# Tuning a minibinder against an anti-sigma factor antagonist

The target is an anti-sigma factor antagonist from Pseudomonadota.

Target sequence: MNIDVDRRDEAIVATVQAPRLDAAQASAFRTALLDVVKDGPTARLVLDLQAVKMIDSSGLGVLVSVLKSMGGRGSIAIAGASAAVQGVFKLTRLDRVFPLHDSVAAALAA

Starting binder sequence: SSEEDEELEKLAIYLKEQIKEHYEIGELEELLEFLEDLIELFKDSGGDEDYLKNLKKAVEKVKKLIKEKKEEEEN

This is the structural model for those sequences.
Amino acid sequence: MNIDVDRRDEAIVATVQAPRLDAAQASAFRTALLDVVKDGPTARLVLDLQAVKMIDSSGLGVLVSVLKSMGGRGSIAIAGASAAVQGVFKLTRLDRVFPLHDSVAAALAA
Amino acid sequence: SSEEDEELEKLAIYLKEQIKEHYEIGELEELLEFLEDLIELFKDSGGDEDYLKNLKKAVEKVKKLIKEKKEEEEN
């Protein structure tokens, strides 16, 4: 899975370059995100989903599992998600766990 | 409120679709893990009782499907 990583002093910005985060992508997505956070489990991760058109329970499950691997000292914020993708976070109440922002800049300023 | 009732209805529909779309035992086991994670995340939150009830119903349905599919593979 193609994830563009920009490591900054205060955060890691990861841009997901896949249109779907579903069961077919879940294993690759999990492996890629675990690699992004492995050296800094207390890191602040900003996950840019602007290219993502669809996410299902498999993709959301990856986010929960990666957050759990960070041991409660890390965080994951979501940037640039479409209205459809934001809707999935909201109906599962995962917007209470993963803050949603309109852009990477907004997420970094929070 | 009617907004909370609509959100719960949307959740129930979403859960039914997730179950319907997962046919393989491995996919159902991943869905089960996701549902159990949601229950754990929100089990101590006040005012989430109907939300948790919908998740627990989905958990029981997924467990039943996994058991049925494992029995089919053994036969």
């Amino acid at each position: 899975m193609n994830i563009d990583v920009d490591r900054r002093d205060e955060a890691i910005v990861a841009t997901v370059q896949a249109p779907r985060l579903d069961a077919a992508q879940a294993s690759a997505f999990r492996t890629a995100l675990l690699d992004v956070v492995k050296d800094g489990p207390t890191a602040r991760l900003v996950l840019d989903l602007q290219a993502v058109k669809m996410i299902d329970s498999s993709g959301l499950g990856v986010l929960v599992s990666v957050l759990k691997s960070m041991g409660g000292r890390g965080s994951i914020a979501i940037a640039g998600a479409s209205a459809a993708v934001q809707g999935v976070f909201k109906l599962t109440r995962l917007d209470r766990v993963f803050p949603l922002h309109d852009s990477v800049a907004a997420a970094l300023a929070a | 409120s009617s907004e909370e009732d609509e959100e719960l209805e949307k959740l129930a529909i979403y859960l039914k679709e997730q179950i319907k779309e997962h046919y393989e035992i491995g996919e159902l086991e991943e869905l089960l893990e996701f549902l159990e994670d949601l229950i754990e995340l929100f089990k101590d939150s006040g005012g989430d009782e109907d939300y948790l009830k919908n998740l627990k119903k989905a958990v029981e349905k997924v467990k039943k499907l996994i058991k049925e599919k494992k029995e089919e593979e053994e036969n």

Every structure and binding outcome here is a computer prediction rather than a measurement.

## The binder's helices and the patch around target Thr92

The first step is L55A, in the binder's third helix, where Leu55 makes no lasting contact with the target. With L55A in place, the binder is predicted to underperform the starting design. Ala55 doesn't engage the target either, so the contacts offer no explanation, though the larger leucine may support the binder's own fold. The starting design remains the reference, meaning the best design so far and the one on which each new swap is made.

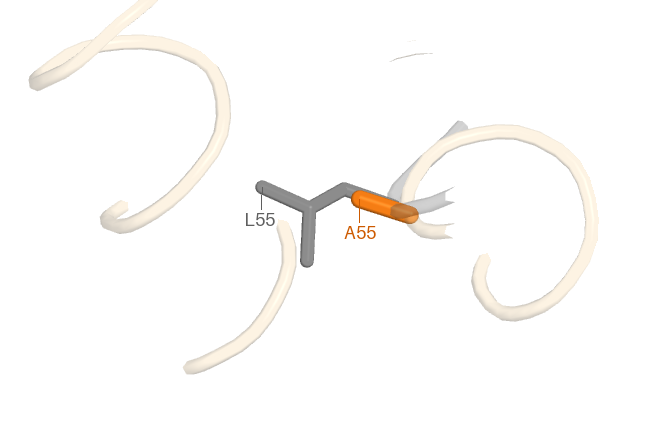
L55A has no target residue near enough to draw; close-ups show the old side chain in gray, the new one in orange and any target residues in blue. Here and below, any dashes link polar atoms that lie close in one sampled model; a bond that most other predictions lack is treated as absent in the text.

Next is Y14K, in the first helix. The binder's Tyr14 hydrogen-bonds to the backbone of target Ser57 and rests against target Val88, Leu91 and Thr92. The model suggests that Y14K leaves affinity far lower than before. Lys14 finds no stable partner, and the binder's Gln18 also loses its hydrogen bond to the Ser57 backbone. A flexible, charged side chain is probably a poor substitute for a broad ring on this largely nonpolar patch. Tyr14 stays.

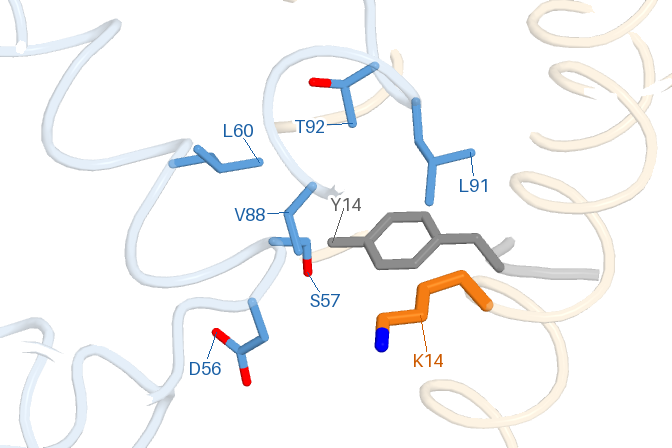
Y14K beside target Asp56, Ser57, Leu60, Val88, Leu91 and Thr92.

In the second helix, L38E replaces a leucine that sits against target Leu94. Predicted binding after L38E is far worse than that of the reference. The model cannot place this variant reliably, so there are no new contacts to interpret. The likely problem is that burying glutamate against leucine strips water from a charge without offering it a partner. The swap is dropped.

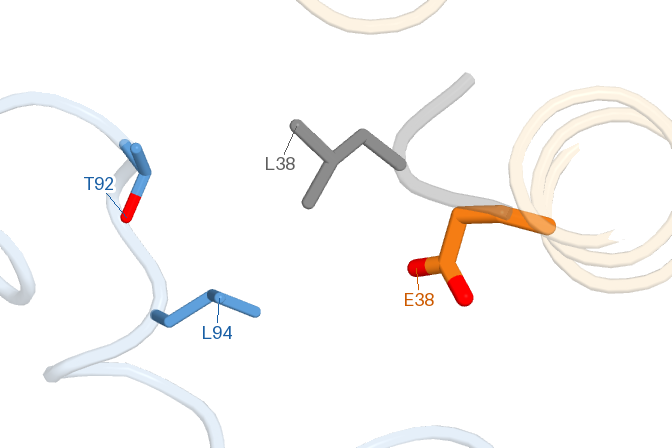
L38E, laid onto the earlier design's pose, with target Thr92 and Leu94.

N54V changes a third-helix asparagine that has no regular contact with the target. In the prediction, this swap seems to help binding. Val54 has no such contact either, so the gain appears to be indirect. A nonpolar side chain might settle better among the binder's own helices, but the interface doesn't reveal the cause. N54V is carried forward into the new reference.

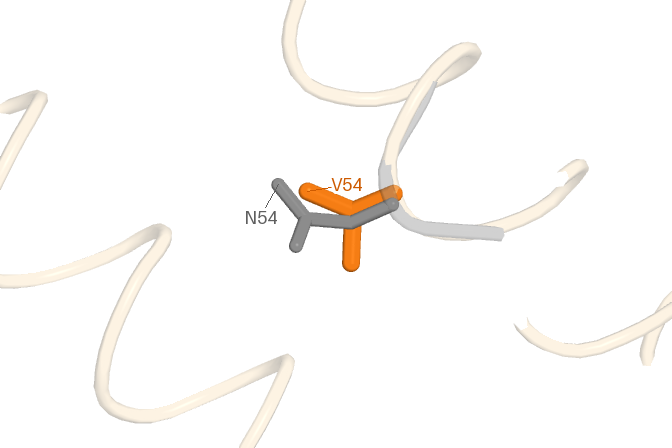
N54V, with no target residue close enough to be shown.

## Around target Val64 and Arg93

L41F enlarges a second-helix residue that touches target Val64. Put simply, the binder is expected to stick about as tightly as before. Phe41 keeps the Val64 contact and reaches target Leu94 and Val97, while the binder's Phe34 picks up Val64 too. This nonpolar surface seems to have room for a ring, but touching more of it brings no clear gain here. The reference keeps Leu41.

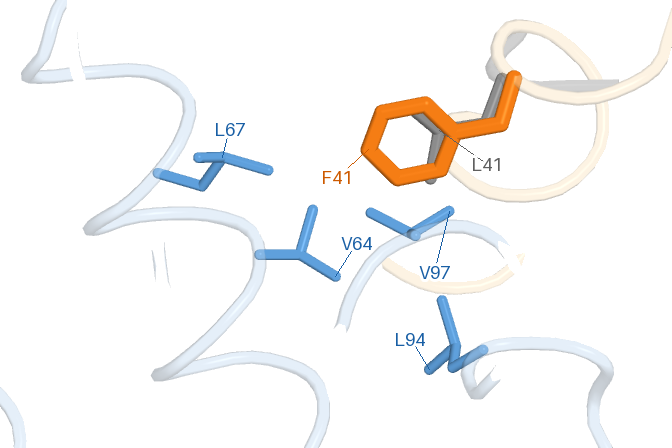
L41F among target Val64, Leu67, Leu94 and Val97.

Back in the first helix, L8F replaces a leucine that only grazes target Arg93. The computed consequence is that binding worsens. Phe8 also just brushes Arg93, and the binder's Glu7 gains a salt bridge to that arginine, so the contacts don't account for the loss. Perhaps the rigid ring fits less comfortably within the binder. Leu8 is retained.

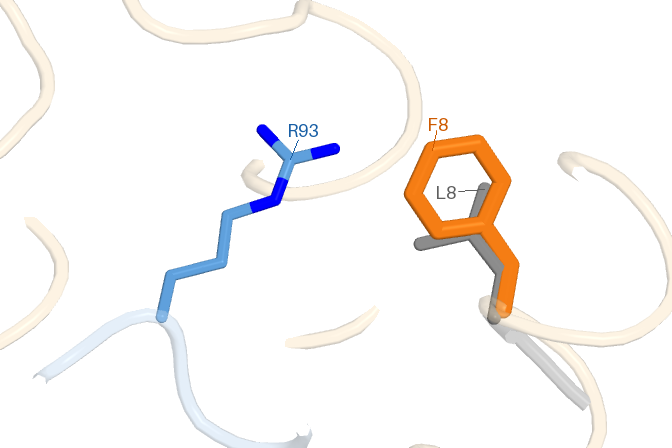
L8F next to target Arg93.

Y51F removes the hydroxyl from a third-helix tyrosine, which hydrogen-bonds to the backbone of target Thr92 and lies against Thr92 and Arg93. With Y51F in place, the binder matches the reference in predicted binding. Phe51 still lies against both residues, but the hydrogen bond is gone. Elsewhere, binder Leu41 gains target Val97 and binder Tyr14 loses target Thr92. The hydroxyl looks dispensable as long as the ring remains. With no gain, the reference is unchanged.

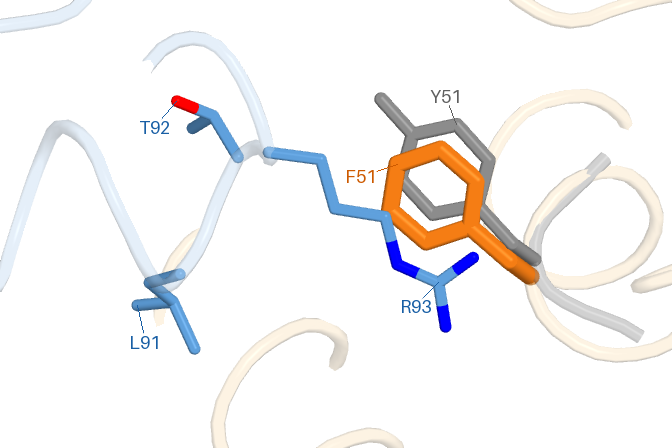
Y51F with target Leu91, Thr92 and Arg93.

L8T puts a smaller, polar residue in place of the binder's Leu8, at the fringe of target Arg93. According to the model, affinity ends up lower than before. Thr8 has no consistent target contact, and binder Leu11 loses its hold on target Leu91. Binder Glu21 also moves away from the like-charged target Asp56, which ought to be welcome. Since both phenylalanine and threonine fall short, leucine's shape and its preference for helices may help seat this part of the binder. Leu8 stays again.

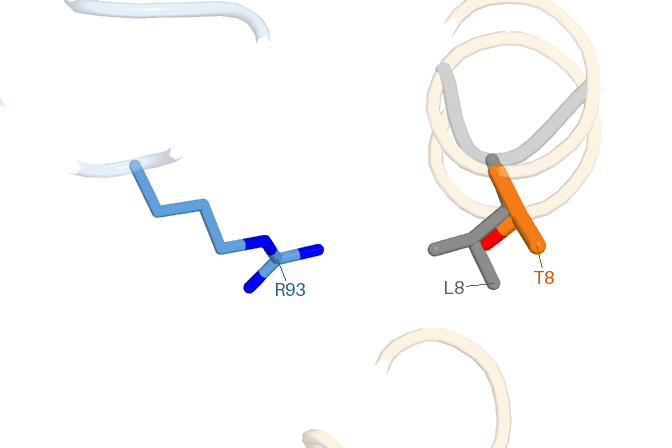
L8T next to target Arg93.

## Target Leu91 and the edges of the interface

One turn along the first helix, L11S replaces the leucine that leans on target Leu91. In short, the modelled binder holds on about as well as before. Ser11 hydrogen-bonds to the backbone of Leu91, and binder Phe34 gains contact with target Thr92, while binder Tyr14 and Gln18 lose their hydrogen bonds to target Ser57.

These changes may offset one another. They also hint that Y14K suffers more from losing the ring than from losing the hydrogen bonds. The reference keeps Leu11.

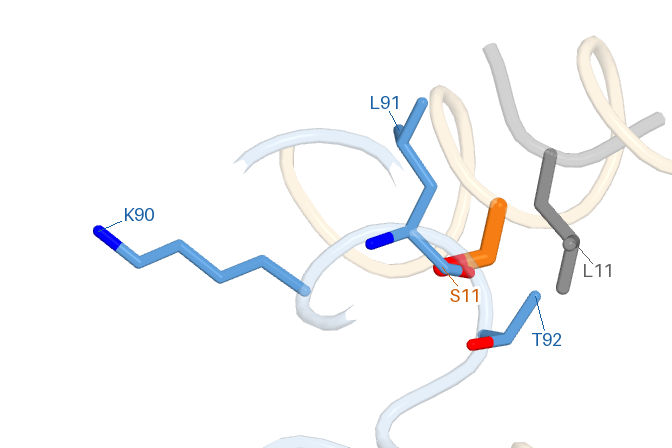
L11S alongside target Lys90, Leu91 and Thr92.

K64A trims a lysine in the binder's third helix that has no settled partner on the target. The predicted result is that binding holds. Ala64 is equally uninvolved, which suggests that neither length nor positive charge is needed here. The swap is not carried forward.

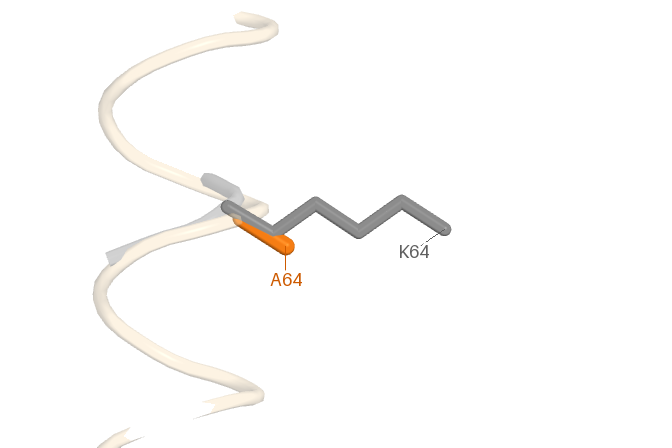
K64A, with no target residue within drawing range.

E27Q removes the charge from a second-helix glutamate that lightly brushes target Ala23. With E27Q in place, the binder is predicted to perform like the reference. Gln27 makes the same glancing contact, and alanine's methyl group probably has little reason to favor an acid or an amide at such a margin. Glu27 remains.

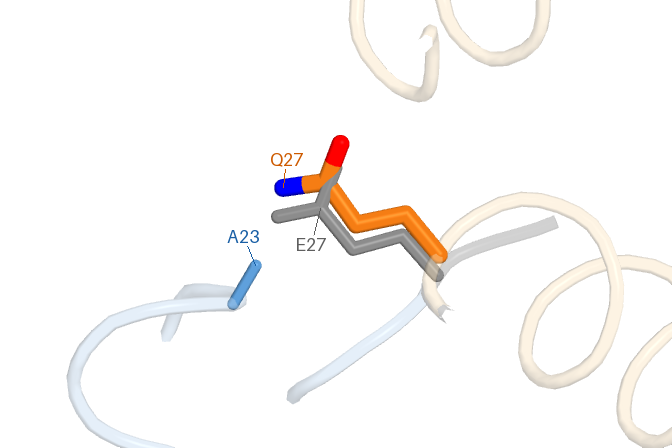
E27Q near target Ala23.

## Target Thr92, Arg93 and Lys68

The next step combines Y51F, K64V and E74N, all in the binder's third helix. Of the old residues, only Tyr51 engages the target, lying against Thr92 and Arg93 and hydrogen-bonding to the Thr92 backbone. The model suggests that the trio leaves affinity about where it was.

Phe51 again keeps the ring contacts without the hydrogen bond, and binder Tyr14 again loses target Thr92. The binder's new Val64 and Asn74 form no lasting contacts. This agrees with the tolerance already seen at positions 51 and 64, and none of the swaps is adopted.

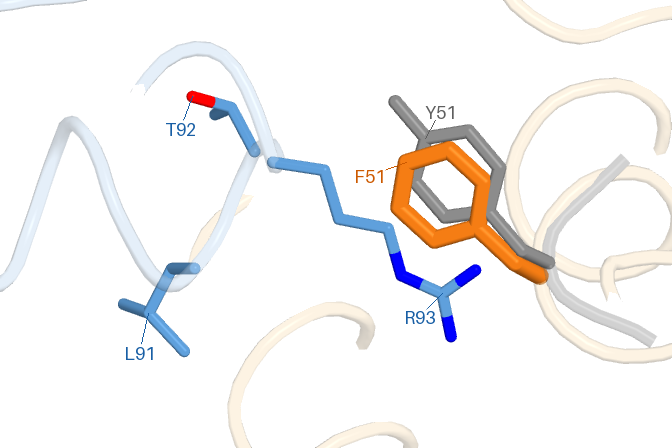
Y51F from the combined step, with target Leu91, Thr92 and Arg93.

D37F, L38M and Y51D also arrive together. In the reference, binder Asp37 touches target Val64 and forms a salt bridge with target Lys68, binder Leu38 meets target Leu94, and binder Tyr51 covers target Thr92 and Arg93. Computed binding after these swaps is far worse than that of the reference.

Phe37 touches Val64 and Lys68 but cannot form the salt bridge. Met38 meets Thr92 instead of Leu94, and Asp51 trades the ring contacts for a salt bridge to Arg93. Other binder residues shift too: Leu11 loses target Leu91, Phe42 loses target Arg96, Glu21 moves away from target Asp56, and Leu41 gains target Val97. The lost charge pairing and rearranged packing could both contribute, so no single swap can take the blame. All are discarded.

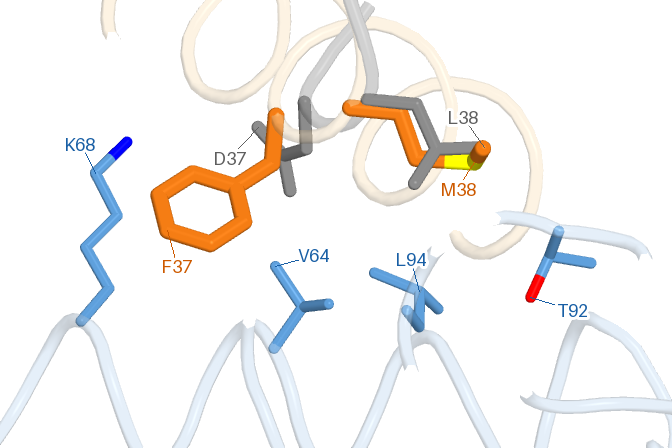
D37F and L38M with target Val64, Lys68, Thr92 and Leu94.

## Beside target Ser58

H22A shortens a first-helix histidine that hydrogen-bonds to target Ser58. Judging by the prediction, this swap seems to help binding. Ala22 gives up the hydrogen bond and makes no steady contact in its place, so the reason isn't visible in the contacts. Alanine favors helices, and removing a bulky polar group may ease the fit. A hydrogen bond can also be worth little when water could satisfy both partners. H22A joins N54V in the reference.

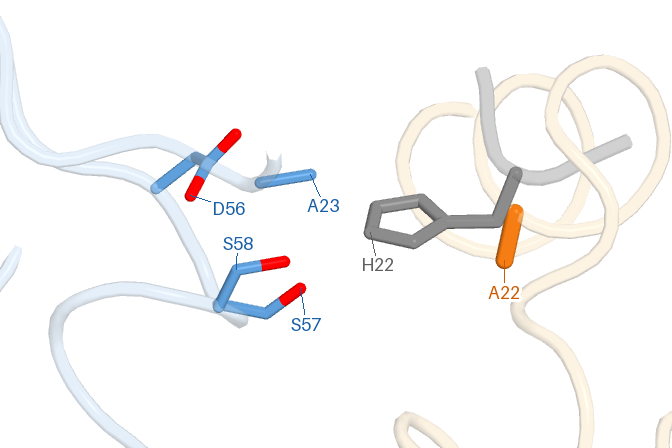
H22A with target Ala23, Asp56, Ser57 and Ser58.

## The surface from target Leu91 to Val97

This step combines L41F, G46P and Y51F. Binder Leu41 touches target Val64, while binder Gly46 lies in the loop between the second and third helices with no target partner. Binder Tyr51 rests on target Thr92 and Arg93 and hydrogen-bonds to the Thr92 backbone. Put simply, the combination is predicted to make the binder stick more tightly.

Phe41 spans target Val64, Leu94 and Val97, Phe51 keeps the ring contacts without the hydrogen bond, and Pro46 stays uninvolved. Binder Tyr14 loses target Thr92, and binder Phe42 loses target Val97. L41F and Y51F are each neutral alone on an earlier reference, so proline may be stiffening the loop, or the swaps may work together. G46P is never tested alone, which leaves the credit unassigned. All three enter the reference.

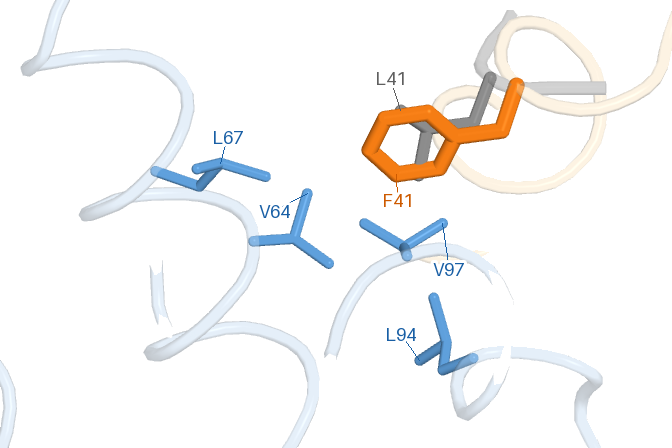
L41F from the combined step, with target Val64, Leu67, Leu94 and Val97.

L8M, K10R and L11F all sit in the binder's first helix. Leu8 skims target Arg93, Lys10 skims target Leu91, and Leu11 rests more fully on that same leucine. The modelled outcome is that binding holds. Met8 and Arg10 keep the faint contacts of their predecessors, Phe11 reaches target Thr92 as well as Leu91, and binder Tyr14 regains Thr92. Methionine may be similar enough to leucine to serve at position 8, though effects within the group could be cancelling. The reference stays as it is.

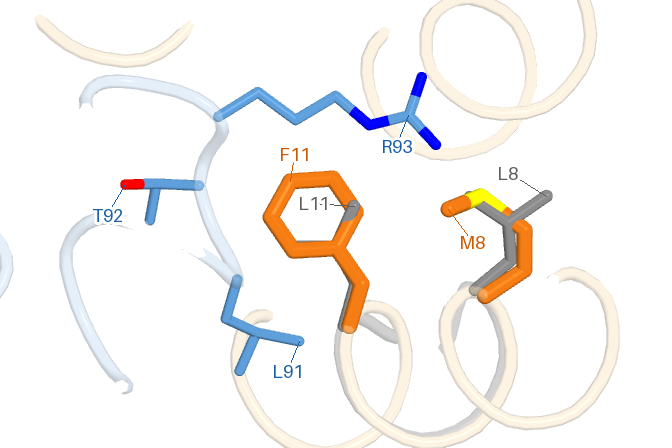
L11F and L8M with target Leu91, Thr92 and Arg93.

## The whole interface

The best design overall carries H22A, L41F, G46P, Y51F and N54V. It is predicted to bind far better than the starting design, and its interface is modelled with confidence.

Final binder sequence: SSEEDEELEKLAIYLKEQIKEAYEIGELEELLEFLEDLIEFFKDSPGDEDFLKVLKKAVEKVKKLIKEKKEEEEN

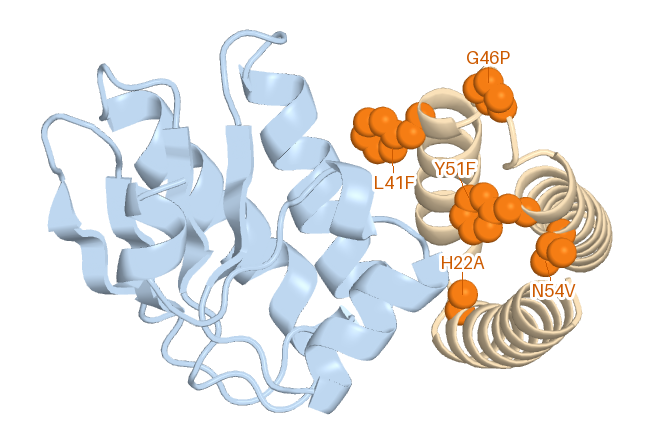
The final complex, with the target in pale blue, the binder in pale orange and the side chains that differ from the start as orange spheres.

The predictions favor a hydrophobic center, with the clearest evidence at binder positions 14 and 38: an aromatic ring against target Leu91, and a leucine against target Leu94. Around them, binder Phe34 covers target Ser57, Leu60, Gly61 and Leu94, though it is never varied. Position 41 accepts leucine or phenylalanine against target Val64, and position 51 accepts tyrosine or phenylalanine against target Thr92 and Arg93. Position 11 is more forgiving and tolerates even serine.

Polar contacts surround that center. Acidic binder residues meet the target's basic ones: Asp37 pairs with Lys68, Glu4 with Arg93, and Asp48 with Arg93 and Arg96. Binder Phe42 lies against those same arginines, and binder Gln18 hydrogen-bonds to target Ser57. None of these binder positions is tested alone, and neither is Glu21, which remains close to the like-charged target Asp56.

Away from the main contacts, the predictions favor alanine at binder position 22, valine at 54, and leucine at 8 and 55. The predictions argue against putting a charge at 14 or 38, against making D37F, L38M and Y51D together, and against assuming that an added contact will improve predicted binding.